# A nanobody against a transposase IS200-like domain

Let's begin with the surface our binder covers. The target is a transposase IS200-like domain-containing protein from the PVC group of bacteria, and the site is a stretch of beta strand flanked by helices. Every structure and outcome you'll see is computed, and none rests on a binding measurement.

Here is the target: MSRKPRIEYRGAVYHVMNRGDRGGKTCKDKLDYELFLSAMDEVCERTGWRLHAYVLLPNHFHWLLETPEANLVLGMKWFLGAYSQRFNARHGQRGHVFQGRYKAVVIESDSGAYFETVSTFPVLARA

And here is the starting nanobody: DVQLVESGGGLVQAGGSLRVSCAASGRTFSRYAIGWFRQAPGKEREFVAAISWSLGITYYADSVKGRFTISRDSAKNTVYLQMNSLKPEDTAVYYCAASRGGRAIIGYPDLGYNYWGQGTQVTVSS

Computed backbone of the complex, before any changes:
Amino acid sequence: MSRKPRIEYRGAVYHVMNRGDRGGKTCKDKLDYELFLSAMDEVCERTGWRLHAYVLLPNHFHWLLETPEANLVLGMKWFLGAYSQRFNARHGQRGHVFQGRYKAVVIESDSGAYFETVSTFPVLARA
Amino acid sequence: DVQLVESGGGLVQAGGSLRVSCAASGRTFSRYAIGWFRQAPGKEREFVAAISWSLGITYYADSVKGRFTISRDSAKNTVYLQMNSLKPEDTAVYYCAASRGGRAIIGYPDLGYNYWGQGTQVTVSS
């Protein structure tokens, strides 16, 4: 199989990452980061998600995400769509903001695995 | 809503130690990430440390790594910042802040923190 189905179950914790289409920026300025955070807040309210840690970079993001309900795919579809539409509206653009396949790797709930995952997040970007 | 009250600030000699506390009240604290920020006179507020409440994941600014330790006490709804090996440049008003939804902000430190305390003064004399 060249492609696996997404793993979803109640209480799953993931390292989630996506990046801009063709390496493009997903946040161009502070207002874009504010829109991104607003959309993150909205998806968390809609899904019950808990974002335990994250870093936002100009062209990609990393999350440590917990899904108390098995709704990773539903929430990701909503989030990526909502932010892309708002980004494009703000910048007078059309087309994809994100590349088509986000990364979501299940993290074992064993001690230290969450801390190890966060330690791999990029330090605050300098561009 | 959440109310945050800092305490434990004061005057300390360079090389000394001090612990500041952030007591939280209001809604269920377990849904928040708690961060410490500081602001020296004439400077912008800067990130110091944060802890994700539910998982206990910690983050530190490079300037304080190895010297400061953030921790929590769930029974008291309190977050502590233990500051060791203090330097005059650590002099600032220290603010505790909460991020709704159990989030910790690493990228733009101020963004996403919705609740702020009044601050506690820490002064490190040379």

Numbering runs sequentially along each chain, without antibody conventions. The binder's CDR2 loop lies against the target's His52, Ala53, Tyr114 and Val118, while CDR3 reaches from Leu51 and Tyr54 to the helix running through Lys30 and Asp41. We compare each variant with the baseline, the best design so far.

## Thr58Asp + Tyr108Asp

Carrying Thr58Asp + Tyr108Asp, the binder is predicted to bind less well than the baseline. Thr58, in CDR2, has no steady partner, while Tyr108, in CDR3, rests against the target's Tyr33. The variant has no reliable pose. Replacing a ring with a charge may be costly, but we can't separate the substitutions, and we keep neither.

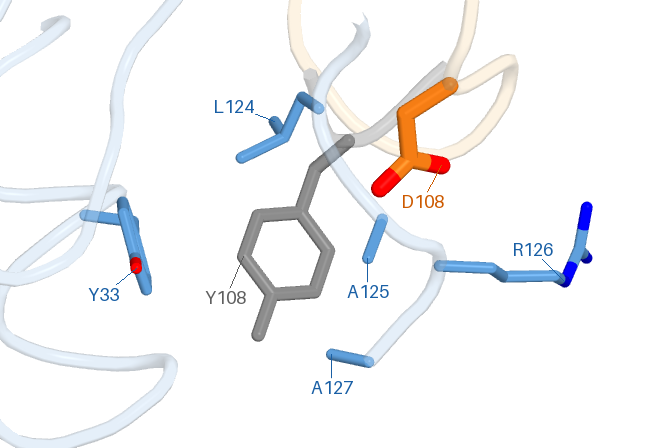
Tyr108Asp near the target's Tyr33 and Leu124, with the old side chain gray, the new one orange and target residues blue. These views use one predicted model apiece and draw its polar contacts as dashes; the text goes by what most predictions agree on, which may be fewer bonds.

## Gly101Ala + Arg103Lys

Here's what Gly101Ala + Arg103Lys does: it leaves predicted affinity about the same. In CDR3, Arg103 forms a salt bridge to the target's Asp41, shares a backbone hydrogen bond with Leu51, and lies against Leu51 and Tyr54. Lysine merely grazes Tyr54. Meanwhile, alanine firms up glycine's faint touch on target Leu51, and the binder's Ser52 and Ile57 pick up target His52 and Leu64. Gains may offset losses, and the baseline stays.

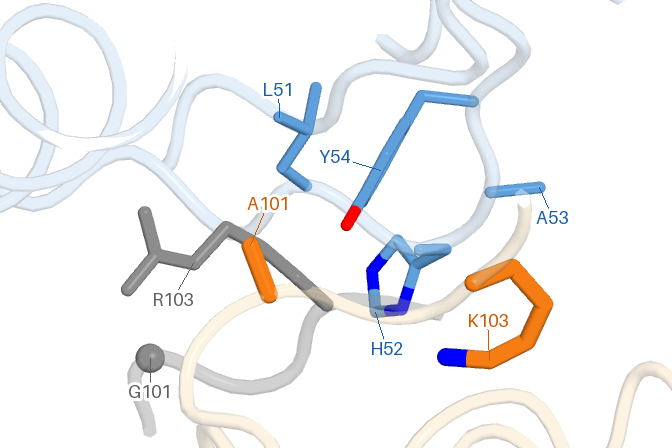
Gly101Ala + Arg103Lys beside target Leu51 through Tyr54, with the old binder laid onto the new pose.

## Tyr108Ser

The binder bearing Tyr108Ser is expected to stick far worse than the baseline. Tyrosine offers the target's Tyr33 a broad aromatic surface, which a small, polar serine presumably cannot replace. No convincing pose emerges, so tyrosine stays.

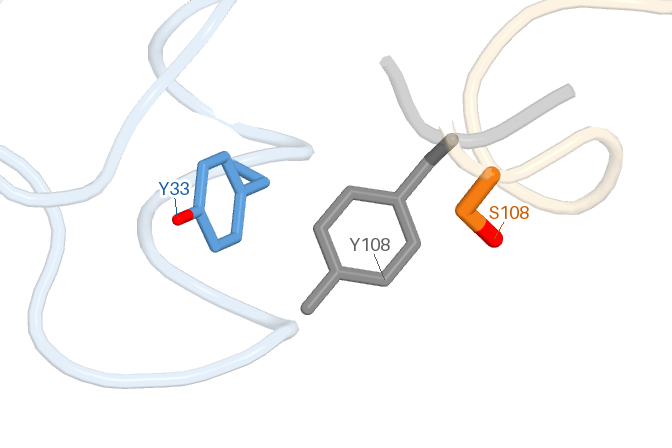
Tyr108Ser beside the target's Tyr33.

## Pro109Thr

With Pro109Thr, predicted binding falls below the baseline. This CDR3 proline has no steady target contact, yet with threonine the binder's placement becomes uncertain. Proline restricts the backbone, so it may help shape the loop around neighboring Tyr108. We keep it.

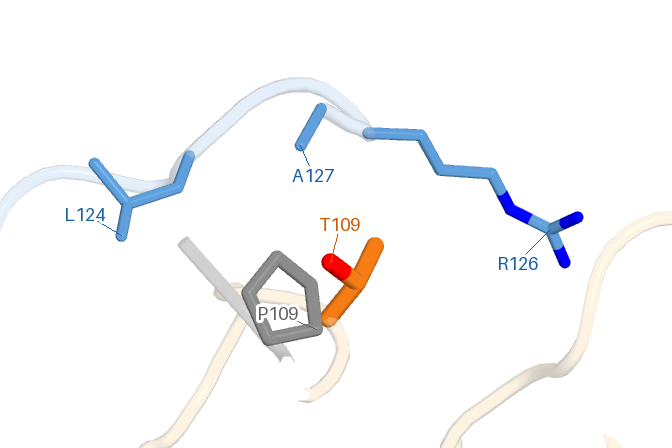
Pro109Thr with the target's Leu124, Arg126 and Ala127.

## Ile106Leu

What does Ile106Leu do? It keeps computed affinity roughly unchanged. In CDR3, isoleucine brushes the target's Tyr54, Val55 and Leu124. Leucine settles against Val55, and the binder's Ile57 gains target Leu64. Either hydrophobic shape seems acceptable, and we stay with isoleucine.

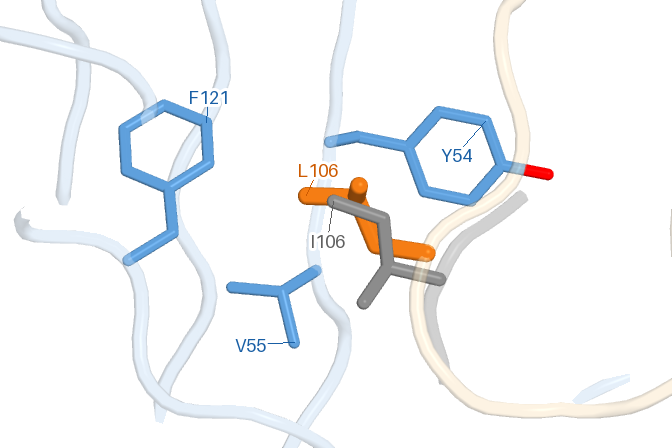
Ile106Leu with the target's Tyr54, Val55 and Phe121.

## Ala104Gly

The binder bearing Ala104Gly is predicted to hold on about as well as the baseline. This CDR3 alanine skims the target strand from Leu51 to Tyr54. Glycine makes a backbone hydrogen bond with Tyr54, and the binder's Ile106 meets target Val123. Perhaps the added flexibility cancels those gains. Alanine remains.

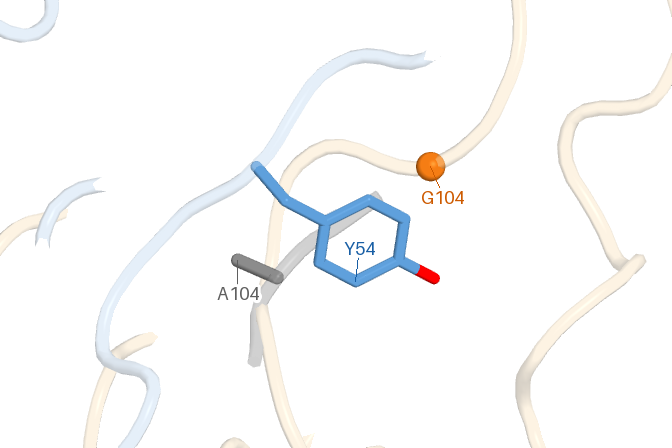
Ala104Gly beside the target's Tyr54, with the old binder laid onto the new pose.

## Tyr108Leu

Carrying Tyr108Leu, the binder is impaired in predicted binding. The ring against target Tyr33 gives way to a branched aliphatic chain, and no dependable pose results. Hydrophobicity alone appears insufficient here, so we set leucine aside.

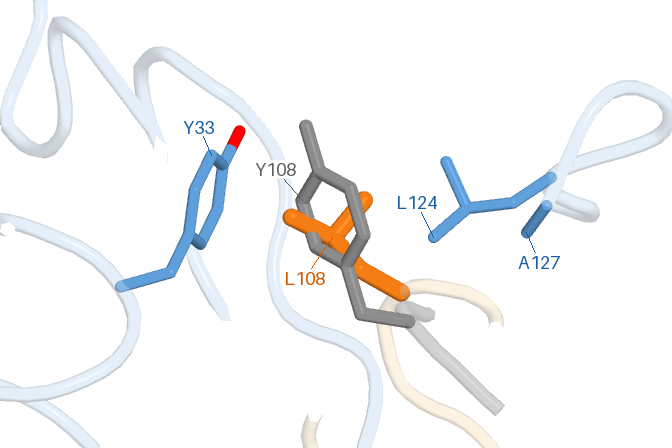
Tyr108Leu with the target's Tyr33, Leu124 and Ala127.

## Tyr59Phe + Tyr108Asn

Here's the effect of Tyr59Phe + Tyr108Asn: predicted affinity hardly moves. In CDR2, phenylalanine keeps tyrosine's contacts with target Ala53 and Val118 and adds Phe121. Asn108 lets go of target Tyr33, and the pose shifts. The binder's Ile57 gains target His52 and Leu64, and its Lys65 hydrogen-bonds to the backbone of target Ser119. In exchange, binder Ser54 loses its hydrogen bond to His52, and binder Leu55 leaves Tyr114.

So the ring at 108 can be spared in this combination, perhaps because the new pose compensates. The baseline stands.

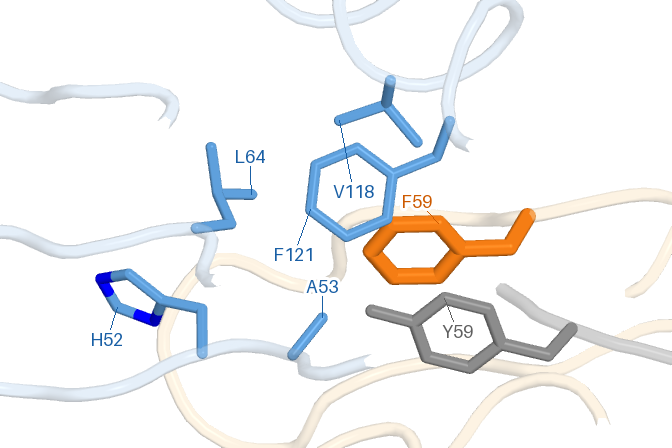
Tyr59Phe with the target's His52, Ala53, Leu64, Val118 and Phe121.

## Gly102Asp + Tyr108Ala

The binder bearing Gly102Asp + Tyr108Ala is predicted to stick far worse than the baseline. Gly102, in CDR3, lightly touches target Leu51 and His52, where aspartate would bring bulk and charge. Alanine removes the ring that meets target Tyr33. Without a trustworthy pose, either could be responsible, and both are dropped.

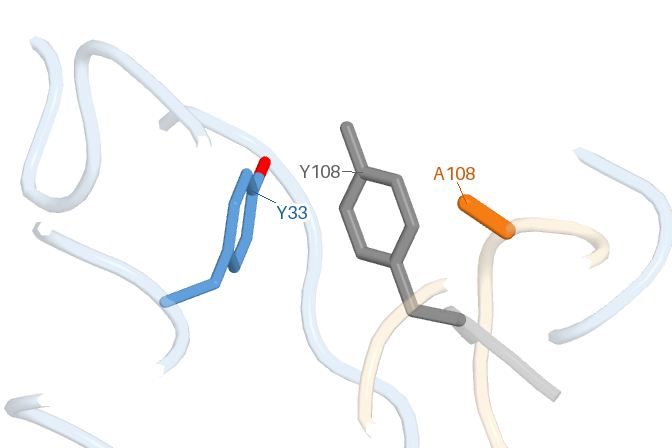
Tyr108Ala beside the target's Tyr33.

## Ser52Asn + Tyr108Phe

With Ser52Asn + Tyr108Phe, expected binding is essentially unchanged. In CDR2, serine only grazes the target's His52, whereas asparagine hydrogen-bonds to its backbone. Phe108 keeps target Tyr33 and also leans on Lys30, suggesting that tyrosine's hydroxyl is dispensable. Neither substitution goes forward.

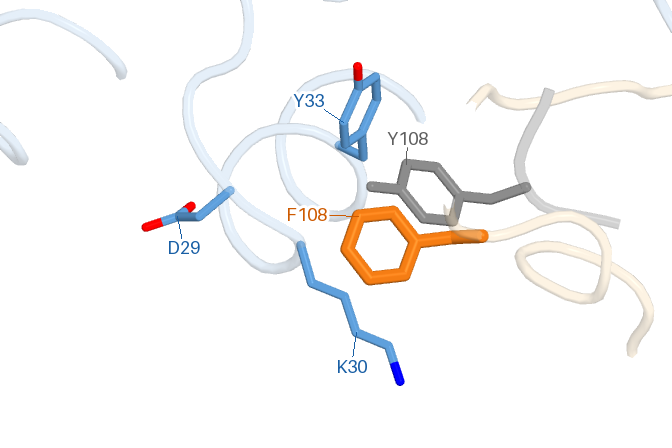
Tyr108Phe with the target's Asp29, Lys30 and Tyr33.

## Tyr108Ile

Here's what Tyr108Ile does: it lowers predicted affinity. As with leucine, the binder's position can't be pinned down. A flat ring probably suits the target's Tyr33 better than a branched chain does, and we retain tyrosine.

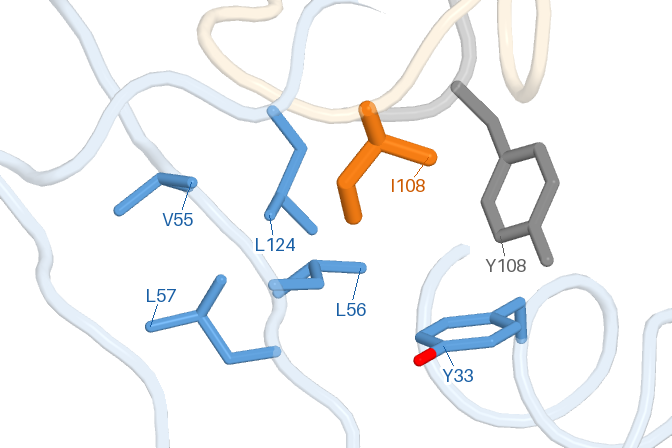
Tyr108Ile with the target's Tyr33, Val55, Leu56, Leu57 and Leu124.

## Arg103Val

The binder bearing Arg103Val is predicted to stick better than the baseline. It gives up arginine's salt bridge to target Asp41 and its contacts with Leu51, and the pose shifts. Valine sits against target Ala53, while its backbone hydrogen-bonds to the backbones of His52 and Tyr54. The binder's Ala104 now rests on target Tyr54, Ile105 bonds to that residue's backbone, and Ile57 reaches Leu64.

Beta-branched side chains favor an extended backbone, so valine plausibly helps CDR3 pair with the target strand in a way the long lysine and arginine do not. This is our new baseline.

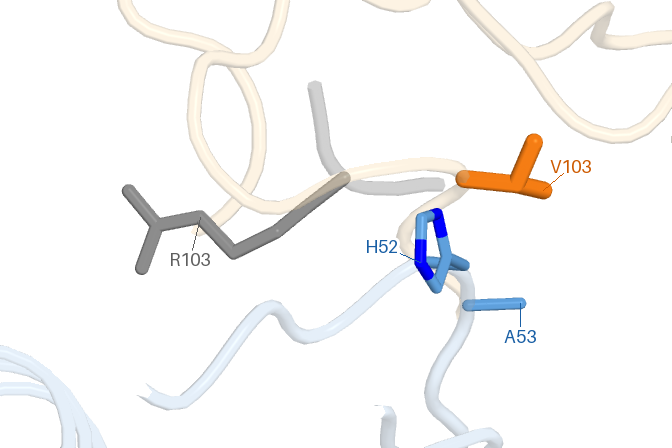
Arg103Val beside the target's His52 and Ala53, with the old binder laid onto the new pose.

## Ile57Phe + Val103Ile

Carrying Ile57Phe + Val103Ile, the binder improves on that baseline in predicted binding. In CDR2, Ile57 touches target Leu64, Tyr114 and Val118. Phenylalanine keeps these and adds His52, Ala53 and Phe115, apparently filling more of a largely hydrophobic patch between strand and helix. Ile103, also beta-branched, preserves valine's backbone bonds and its contact with Ala53.

Binder Ser54 loses its hydrogen bond to target His52, and binder Ile106 leaves target Leu37. The new contacts center on Phe57, but we can credit only the pair. Both carry forward.

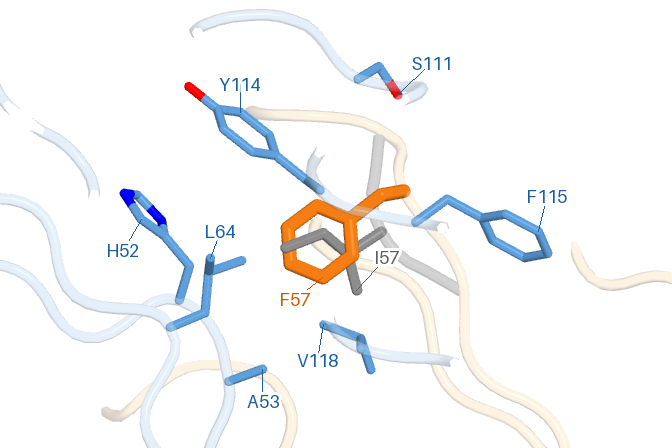
Ile57Phe with the target's His52, Ala53, Leu64, Ser111, Tyr114, Phe115 and Val118.

## Gly101Trp

And what does Gly101Trp do? It raises predicted affinity. Glycine scarcely reaches the target's Leu51 and Tyr54. Tryptophan lies against both, extends to Leu37, Met40 and Asp41, and hydrogen-bonds to Asp41. The binder's Arg100 also gains a salt bridge to Asp41, and Gly102 a backbone bond with Leu51.

A large ring with a hydrogen-bond donor seems well matched to this hydrophobic spot with an acidic edge, much of which alanine is too small to reach. The variant becomes the baseline.

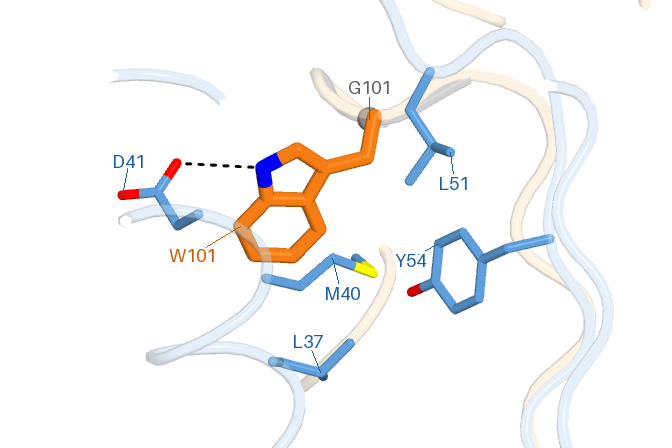
Gly101Trp with the target's Leu37, Met40, Asp41, Leu51 and Tyr54.

## Leu55Phe

The binder bearing Leu55Phe is expected to stick far worse than the baseline. Both side chains at this CDR2 position contact target His52 and Tyr114. Elsewhere, binder Phe57 loses target Ala53, Leu111 loses Tyr33, and Ile105 trades Leu124 for Ala125. The larger ring may nudge the binder out of place, though these contacts hardly explain so large a drop. Leucine stays.

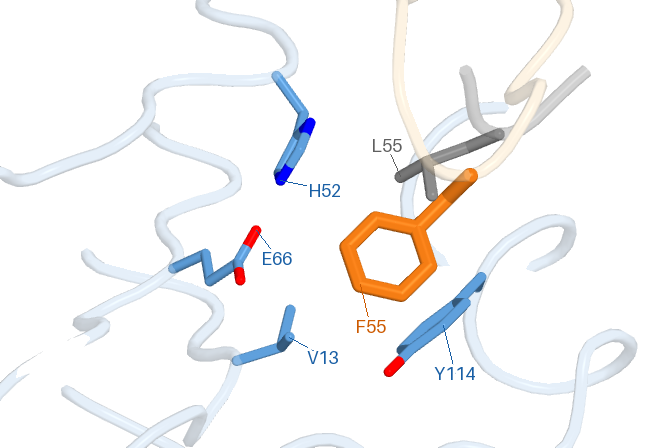
Leu55Phe with the target's Val13, His52, Glu66 and Tyr114.

## Ser54His

With Ser54His, predicted binding stays about level with the baseline. This CDR2 serine now only brushes the target's His52, and histidine finds no steady partner. The position seems to contribute little, and we keep serine.

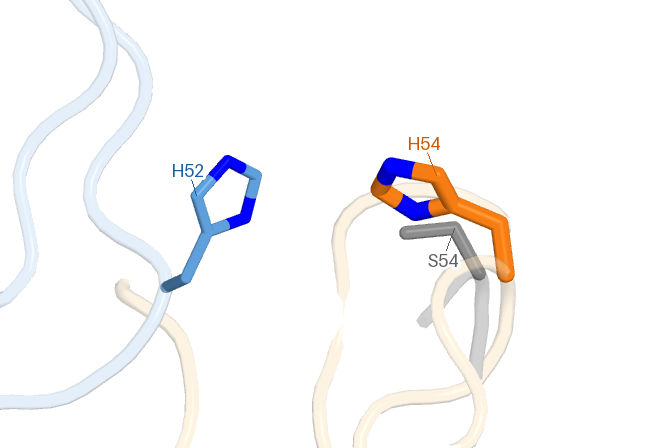
Ser54His beside the target's His52.

## Ile57Phe + Gly101Trp + Arg103Ile

The best design overall carries these three substitutions. It has a confidently modelled interface and is predicted to bind far better than the starting nanobody.

Here is its sequence: DVQLVESGGGLVQAGGSLRVSCAASGRTFSRYAIGWFRQAPGKEREFVAAISWSLGFTYYADSVKGRFTISRDSAKNTVYLQMNSLKPEDTAVYYCAASRWGIAIIGYPDLGYNYWGQGTQVTVSS

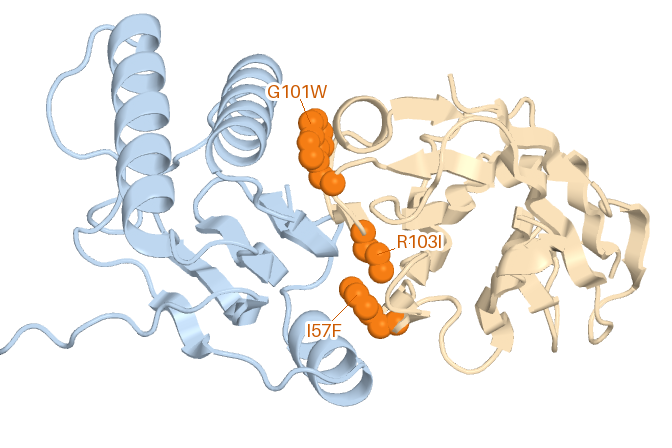
The whole final complex, with the target pale blue, the binder pale orange and side chains that differ from the start as orange spheres.

So what does this target want? The predictions favor a CDR3 that pairs backbone to backbone with the target strand from Leu51 to Leu56, through binder positions 102, 103 and 105, with a beta-branched hydrophobic residue at 103. Beside that pairing, they favor tryptophan at 101, spanning strand and helix, where it and the binder's Arg100 both engage target Asp41.

In CDR2, the favored arrangement has Phe57, introduced together with Ile103, filling the patch around target Leu64, Phe115 and Val118, and Leu55 against His52 and Tyr114. At the other end, an aromatic ring at binder position 108 covers target Tyr33, supported by binder Leu111 and a salt bridge from binder Asp110 to target Lys30. The binder's Arg31 remains near the target's Arg50, a like-charge pairing that no variant tests.

The predictions argue against phenylalanine at binder position 55, threonine in place of Pro109, and serine or a branched aliphatic chain at 108, where losing the ring is tolerated only as asparagine alongside Phe59 in a shifted pose.